# Editing a minibinder against a carboxymuconolactone decarboxylase

A leucine near the start of a helix is the landmark of this site on the target, a carboxymuconolactone decarboxylase from Gammaproteobacteria. It offers both a hydrophobic side chain and an accessible backbone, and it belongs to a nonpolar patch bordered by arginines. The binder is a helical protein of 78 residues. Nothing here is measured: all structures and effects on binding are computed predictions.

Target sequence: MKLTDKLSKETIELMQRFNDDAVRRLNDDLYPIAPDLVEMLIDSIYGNIYQRGVLSIKERHIATLSALIAMGSSERQLSFQGLAAYKLGITKEEIQEILIQNAIFSGFTRAMNAAVVLDEVHKKYLQGKDNEA

Starting binder: MIEELLRLTDYLEKNFDPDIFFYFNFFIYFFFFRNPERLATLSEEERDIFRDGEQNEDDEDVYKAAVRLAREKLKALQ

Predicted complex (target, then binder):
């Protein structure tokens, strides 16, 4: 049984807005090893948290990104979630505001490190958008 | 939960796979860091090993240290 057979259309569509490759990696590589953990991950994030109505998907992802910046998260995690941010409609200008705010509340070093990563992510987003056009 | 996490440690020791390690960090966070009783089983030094692994997942030595520590702690809780 494939992971995608167990997911609602709404959950699959939401995950694809974040990252097309995420569904493939979870289905092909992680699900055979740890099916219950994968289901928990998807249900908690994509099936529940990001579909709760009080905050929009965009607002929730701004909160996620800010938490990752403050934690000093890895380049890989920041890159993944940063690309998702642009795909969800968070603008470069809005990313700059998030970085400015984090410089004050999380420290200049973490904000500057995140700025470098998110600048590279923006370039990748623009390349991917041009290829889709 | 513990059995699947242990299977992931087996995979990650056999395969240097930072992409799957990314998801493993999420599971370690929820298993140890969001549960106060389980968090209490980790020394400050051990907590640093997991944080280093999350922040430096492409560093093979840091990656391996985090995976091996996770296996040790999970087996102790079994």
């Amino acid at each position: 049984m494939k992971l995608t057979d167990k997911l609602s259309k709404e959950t699959i569509e939401l995950m694809q807005r974040f990252n097309d490759d995420a569904v493939r990696r979870l289905n092909d590589d992680l699900y055979p090893i740890a099916p219950d953990l994968v289901e928990m991950l998807i249900d908690s994030i994509y099936g529940n948290i990001y579909q709760r109505g009080v905050l929009s998907i965009k607002e929730r992802h701004i909160a996620t990104l800010s938490a990752l910046i403050a934690m000093g998260s890895s380049e890989r995690q920041l890159s993944f979630q940063g690309l998702a941010a642009y795909k969800l409609g968070i603008t470069k200008e809005e990313i700059q505001e998030i970085l400015i705010q984090n410089a004050i509340f999380s420290g200049f070093t973490r904000a500057m490190n995140a700025a470098v990563v998110l600048d590279e992510v923006h370039k990748k987003y623009l390349q991917g958008k041009d290829n889709e056009a | 939960m513990i059995e699947e996490l242990l299977r992931l440690t087996d995979y990650l020791e056999k395969n240097f796979d930072p992409d799957i390690f990314f998801y493993f960090n999420f599971f370690i966070y929820f298993f140890f860091f969001r549960n106060p009783e389980r968090l209490a089983t980790l020394s400050e030094e051990e907590r640093d090993i997991f944080r280093d692994g999350e922040q430096n997942e492409d560093d093979e030595d840091v990656y391996k240290a985090a995976v091996r520590l996770a296996r040790e702690k999970l087996k102790a809780l079994q």

That leucine is target L37. Binder M1, E4 and L5 gather around it, and E4 hydrogen-bonds to the backbone of target D36 and L37. Binder helix 2 lays I20, F22, Y23, F26 and F27 across the site, while acidic binder residues pair with target R25 and R76. Each step edits the best design so far, called the incumbent, and is compared with it.

## The aromatic face of helix 2 and its surroundings

Step 1 makes F22->D/Q55->V. Binder F22 rests against target Q77, and Q55, in helix 4, only grazes target M71, G72 and S74. With these edits, the binder is predicted to bind worse, and the starting design stays. The variant cannot be placed reliably on the target. Loss of the aromatic ring is a plausible cause, although the two edits are not separated.

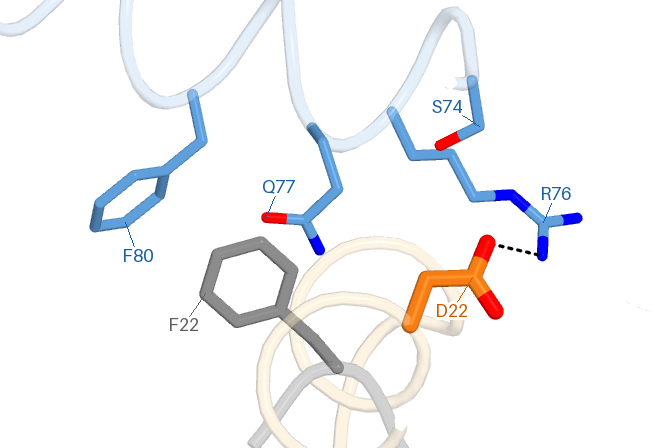
F22->D near target S74, R76, Q77 and F80, with the old side chain gray, the new one orange and target residues blue. Dashes in these pictures mark polar contacts in a single prediction; the text goes by what most predictions agree on, which may be fewer bonds.

Step 2 makes F27->Y, adding a hydroxyl to a ring that touches target L30, L37, M40 and L41. No appreciable effect on affinity is expected, and the edit is not kept. Y27 hydrogen-bonds to the backbone of target L37 but leaves L30, and binder L8 loses target A34. The polar gain may simply offset the lost packing.

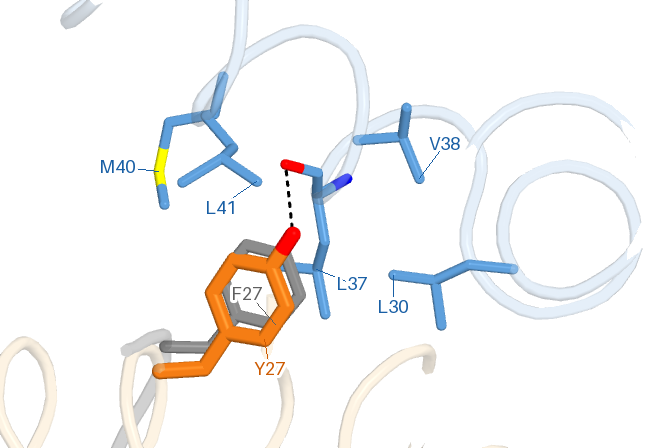
F27->Y among target L30, L37, V38, M40 and L41.

Step 3 makes Y23->W, enlarging a residue that lies against target L26, L30 and L41. Introduced into the starting design, it gives a predicted affinity that is essentially conserved, so tyrosine remains. W23 meets the same leucines, suggesting that either ring can cover them in this setting.

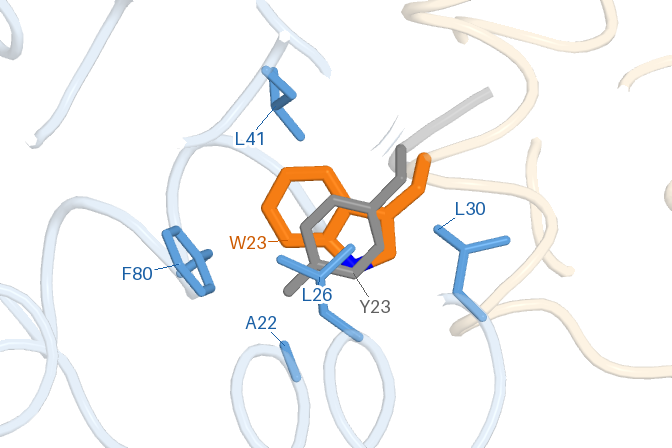
Y23->W beside target A22, L26, L30, L41 and F80.

Step 4 makes R34->E, reversing a charge in helix 2 at a position with no persistent target contact. The predicted affinity is an improvement over the incumbent, and the edit is carried forward. E34 also has no regular partner on the target, and binder E57 loses its salt bridge to target R76. The contacts do not explain the gain.

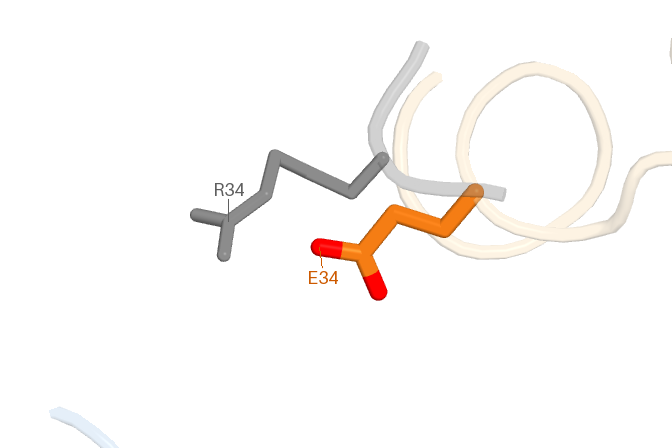
R34->E, with no target residue near enough to be drawn.

Step 5 makes F27->Y/F30->H. In the incumbent, F27 touches target L30, L37 and L41, while binder F30, a turn further along, has no lasting contact. With both edits, the binder is expected to bind better, and it becomes the incumbent. Y27 hydrogen-bonds to the backbone of target L37 and lies against L37, M40 and L41, whereas H30 finds no consistent partner. Binder Q55 gains a hydrogen bond to the backbone of target G72, as binder L8 and Y23 lose target I33 and L30, respectively. Because F27->Y alone is neutral in step 2, the benefit may depend on the histidine or on the combination of changes now present.

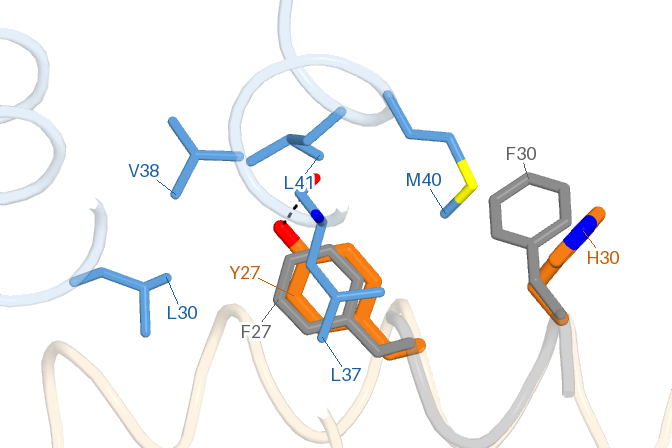
F27->Y/F30->H with target L30, L37, V38, M40 and L41.

Step 6 makes F22->D/Q55->S. Binder F22 now nestles against target R76, Q77 and F80, and Q55 bonds to the backbone of target G72. The computed effect on affinity is strongly detrimental, and both edits are dropped. No dependable bound arrangement emerges. Aspartate might seem a natural partner for the arginine, but it probably cannot replace the broad surface of a phenyl ring. Shortening Q55 may add to the loss.

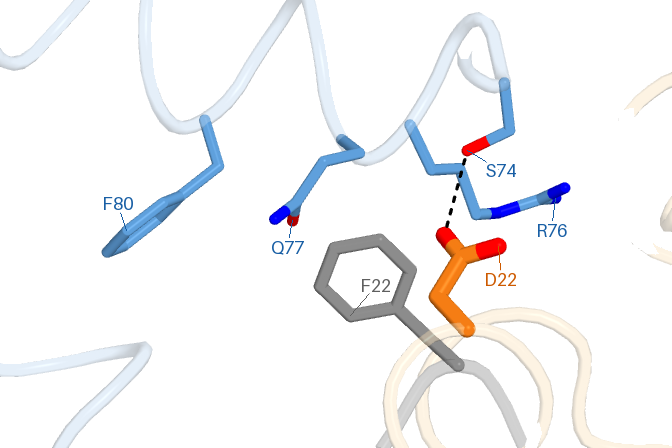
F22->D beside target S74, R76, Q77 and F80.

Step 7 makes Y23->W in the current incumbent, where the tyrosine touches target L26 and L41. Introduced here, the edit gives a predicted affinity that is severely compromised, and it is rejected. W23 keeps both leucines and reaches target F80, and binder Y27 gains a hydrogen bond to the backbone of target V38. These added contacts do not account for the decline. Since the same edit is neutral in step 3, the intervening changes, perhaps the nearby Y27, may make the larger ring harder to accommodate.

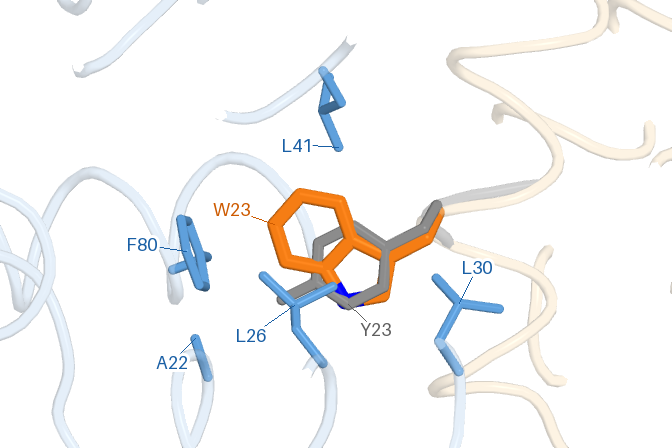
Y23->W with target A22, L26, L30, L41 and F80.

Step 8 makes Y23->W/V62->L/K75->E. Binder Y23 again starts on target L26 and L41, while V62 and K75, in helix 5, do not regularly meet the target. The prediction is a steep decline in affinity from the incumbent, which stays. The variant's placement is uncertain. Step 7 suggests that tryptophan is enough to cause the loss, and the helix 5 edits do not rescue it.

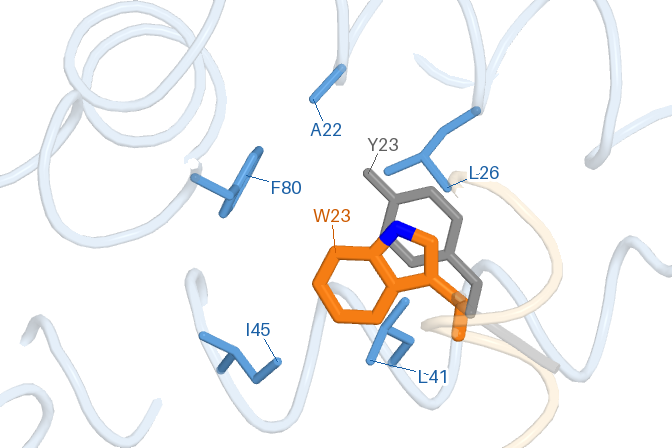
Y23->W near target A22, L26, L41, I45 and F80.

## Helix 1 and the adjoining part of helix 2

Step 9 makes R7->Y/Y11->W/E54->P. In helix 1, R7 hydrogen-bonds to the backbone of target I33 and Y11 leans on that residue; in helix 4, E54 just brushes target S74. With these edits, the binder is predicted to bind far worse, and none is kept. The new contacts cannot be assigned reliably. Bulky rings may fit poorly around target I33, or proline, which lacks a backbone amide hydrogen, may disturb helix 4.

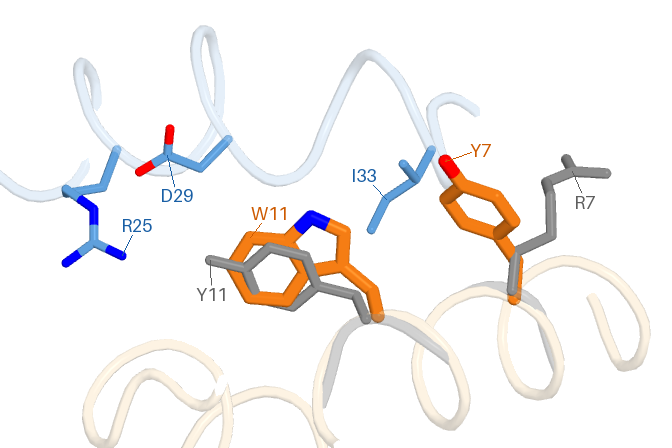
R7->Y/Y11->W near target R25, D29 and I33, with the variant laid onto the earlier design's pose.

Step 10 makes M1->R/F22->W/F26->L. Binder M1 covers target L37 and M40, F22 meets target R76, Q77 and F80, and F26 touches target L41. The expected effect on affinity is highly detrimental, so the incumbent stands. The modelled complex is too uncertain to read. A charge beside nonpolar residues, a larger ring at binder position 22 and a smaller side chain at 26 could each spoil the fit.

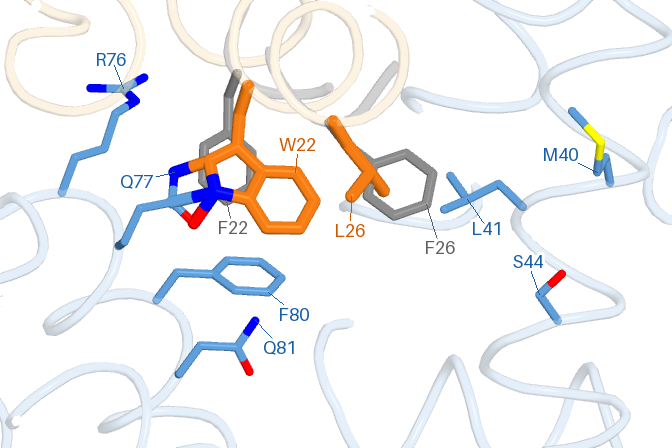
F22->W/F26->L with target M40, L41, S44, R76, Q77 and F80.

Step 11 makes I20->Y, early in helix 2, where the isoleucine sits against target R25 and L30. On its own, this edit gives a modelled affinity that is greatly compromised, and it is discarded. No well-defined binding position results. The space may suit a compact aliphatic side chain and be too tight for a long phenolic one.

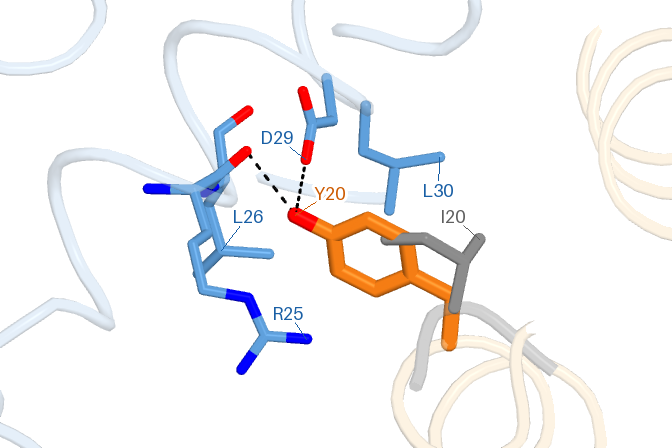
I20->Y beside target R25, L26, D29 and L30.

## Helix 2, the loops and the charged rim

Step 12 makes N25->P/S43->T/D59->N. Binder N25 lies in helix 2 and the other two in loops, none in sustained contact with the target. The predicted affinity is a large improvement over the incumbent, and all three edits are carried forward. The new residues form no lasting target contacts either. Elsewhere, binder L8 gains target L37 and binder F26 gains target M40, while I20 loses target L30 and Y27 loses target M40. Proline often bends a helix and could adjust how the aromatic face is presented, but the contacts do not establish this, and no single edit can be credited.

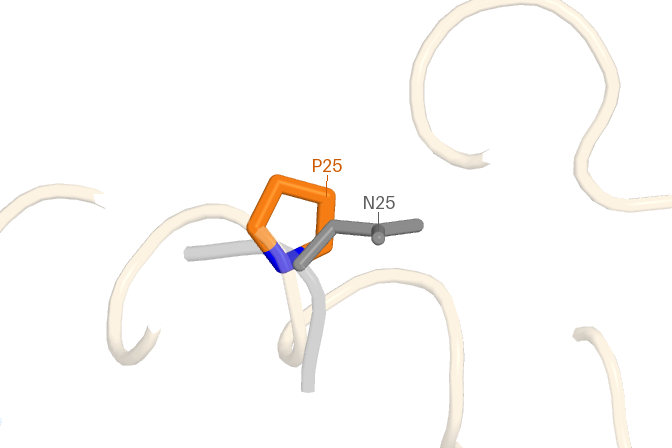
N25->P, with no target residue close enough to appear.

Step 13 makes D19->Y, replacing an aspartate that forms salt bridges with target R25 and R76. With this edit, the binder is expected to bind much worse, and aspartate is retained. Y19 hydrogen-bonds to the backbone of target D21 and A22 and lies against target A22 and R25. Other binder residues pick up target L30, S44 and M71, but I20 loses target R25, and F22 and E57 lose their packing against target R76. The carboxylate appears to organize both arginines, a role that the added contacts do not replace.

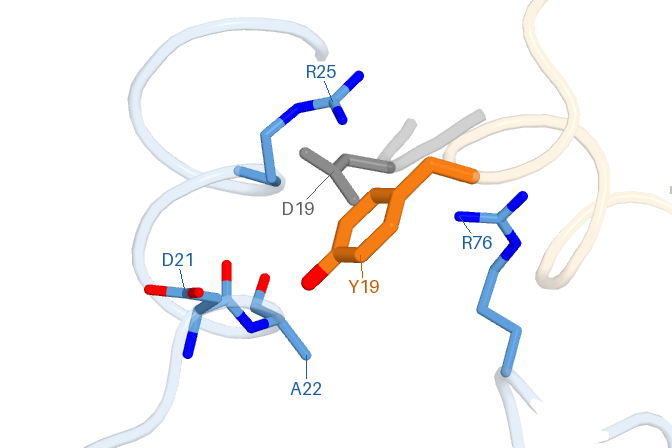
D19->Y among target D21, A22, R25 and R76.

Step 14 makes M1->V/H30->Y/D58->Q. Binder M1 touches target L37 and M40, H30 now also reaches target M40, and D58 forms a salt bridge with target R76. The predicted effect on affinity is severely detrimental, and the set is rejected. The binder shifts on the target: V1 and Y30 hold no stable contacts, and Q58 lies along target M71, G72 and S73. Helix 1 gains packing against target L30, I33 and A34, but binder D19 and F22 lose target R76, and I20 loses target R25. Weaker anchoring at the arginines may be responsible, though any of the edits could contribute.

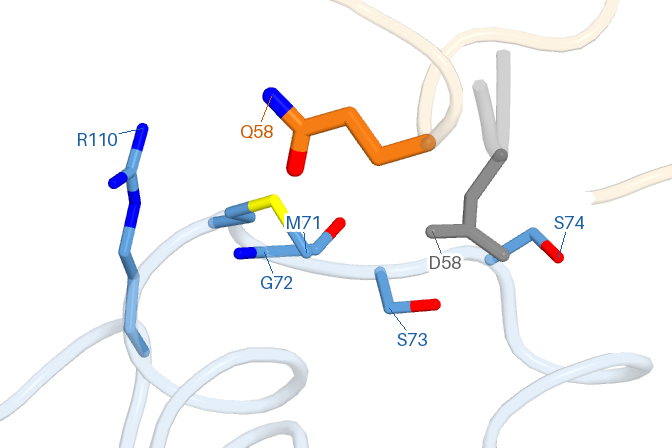
D58->Q near target M71, G72, S73, S74 and R110, with the old binder laid onto the new pose.

## The leucine patch and its polar border

Step 15 makes Y23->K, at the ring that covers target L26 and L41. Introduced into the binder, lysine gives a computed affinity that is badly compromised, and it is not adopted. The variant has no trustworthy placement. The likely cost is twofold: aromatic packing is lost, and a charge enters a leucine-lined surface.

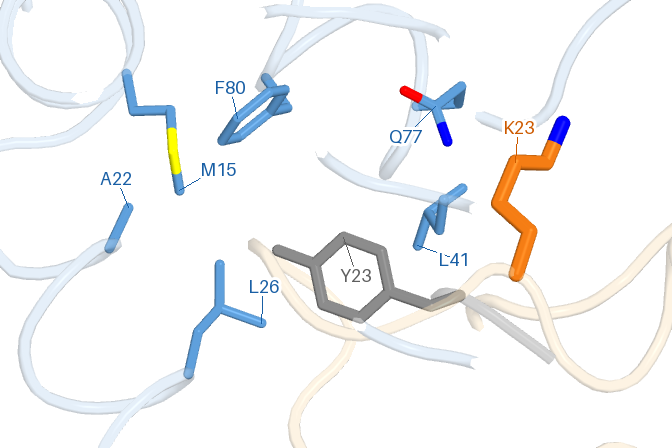
Y23->K with target M15, A22, L26, L41, Q77 and F80.

Step 16 makes L8->I/Y27->F/F33->Y. Binder L8 touches target L37, Y27 bonds to the backbone of that leucine and packs against it and target L41, and F33 has no regular contact. The predicted affinity shows no real departure from the incumbent, which is retained. I8 meets target L30 and A34, and F27 gives up the hydrogen bond but adds target L30. Binder R7 and I20 gain packing against target I33 and L30, respectively, while M1 loses target M40. As in step 2, nonpolar contact and the hydroxyl's bond seem roughly exchangeable.

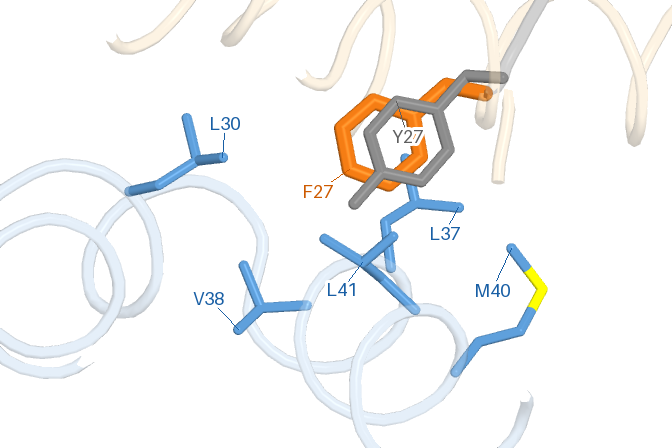
Y27->F among target L30, L37, V38, M40 and L41.

Step 17 makes F22->D/H30->F. Binder F22 lies against target R76, Q77 and F80, and H30 against target M40. The modelled effect on affinity is strongly detrimental, and neither edit is kept. D22 forms a salt bridge with target R76 and a hydrogen bond with Q77, and F30 still touches target M40. Binder F26 also gains target S44, and E57 pairs with target R76. These polar bonds probably fail to repay the lost ring and the cost of stripping water from a carboxylate. This reading fits steps 1 and 6, although F22->D is not isolated in any of them.

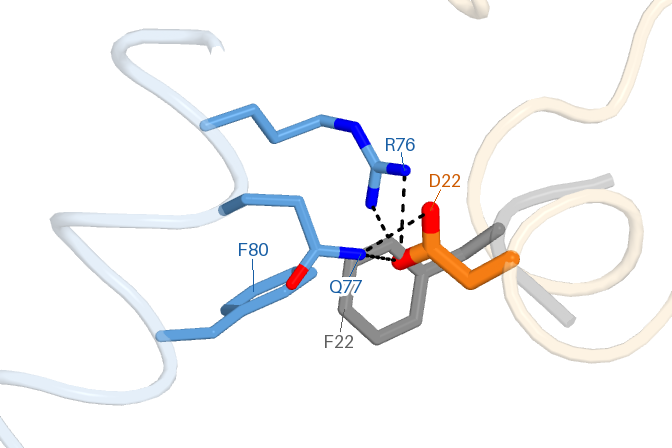
F22->D beside target R76, Q77 and F80.

Step 18 makes D19->K/F22->W. Binder D19 bridges target R25 and R76, and F22 adjoins target R76, Q77 and F80. The prediction is a sharp decline in affinity, and the incumbent stays. The variant's contacts are too uncertain to describe. Lysine between two arginines would probably be repelled, and tryptophan may crowd the neighboring surface.

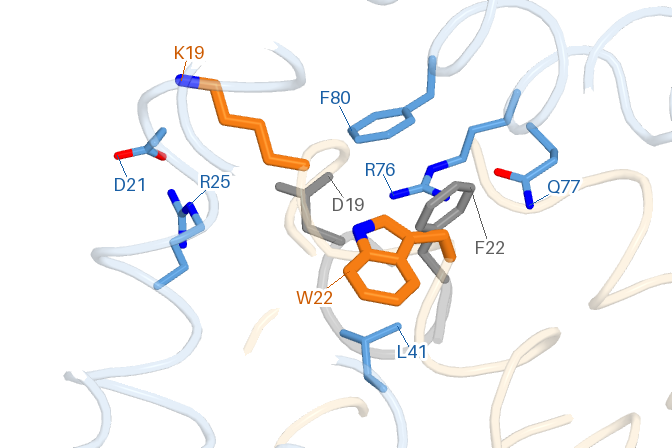
D19->K/F22->W with target D21, R25, L41, R76, Q77 and F80.

## The interface as a whole

The best design comes from step 12. It carries N25->P/F27->Y/F30->H/R34->E/S43->T/D59->N and is predicted to bind far better than the starting design, with a confidently modelled interface.

Final binder: MIEELLRLTDYLEKNFDPDIFFYFPFYIYHFFFENPERLATLTEEERDIFRDGEQNEDNEDVYKAAVRLAREKLKALQ

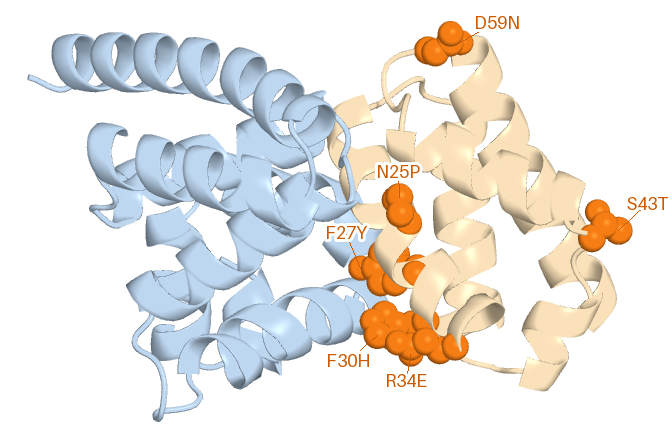
The final complex, with the target pale blue, the binder pale orange and side chains that differ from the start as orange spheres.

The predictions favor an aromatic helix face with an acidic border. Binder Y23, F26 and Y27 cover target L26, L37, M40 and L41. Binder position 23 is best left as tyrosine, since lysine fares poorly and tryptophan is tolerated only in the starting design, whereas position 27 accepts tyrosine or phenylalanine. Phenylalanine is favored at binder position 22, against target R76, Q77 and F80, and isoleucine is preferred to tyrosine at 20. Binder D17, D19 and D58 supply carboxylates for target R25 and R76, with the clearest evidence for D19. The binder's N terminus and helix 1 hold the target stretch from I33 to M40 through nonpolar packing and hydrogen bonds to its backbone.

Positions outside direct contact are also worth varying, as every predicted gain involves at least one. The predictions argue against putting charges on the aromatic face, enlarging binder residues 20, 22 or 23 in the final setting, and giving up the salt bridges of D19, even when new contacts appear in exchange.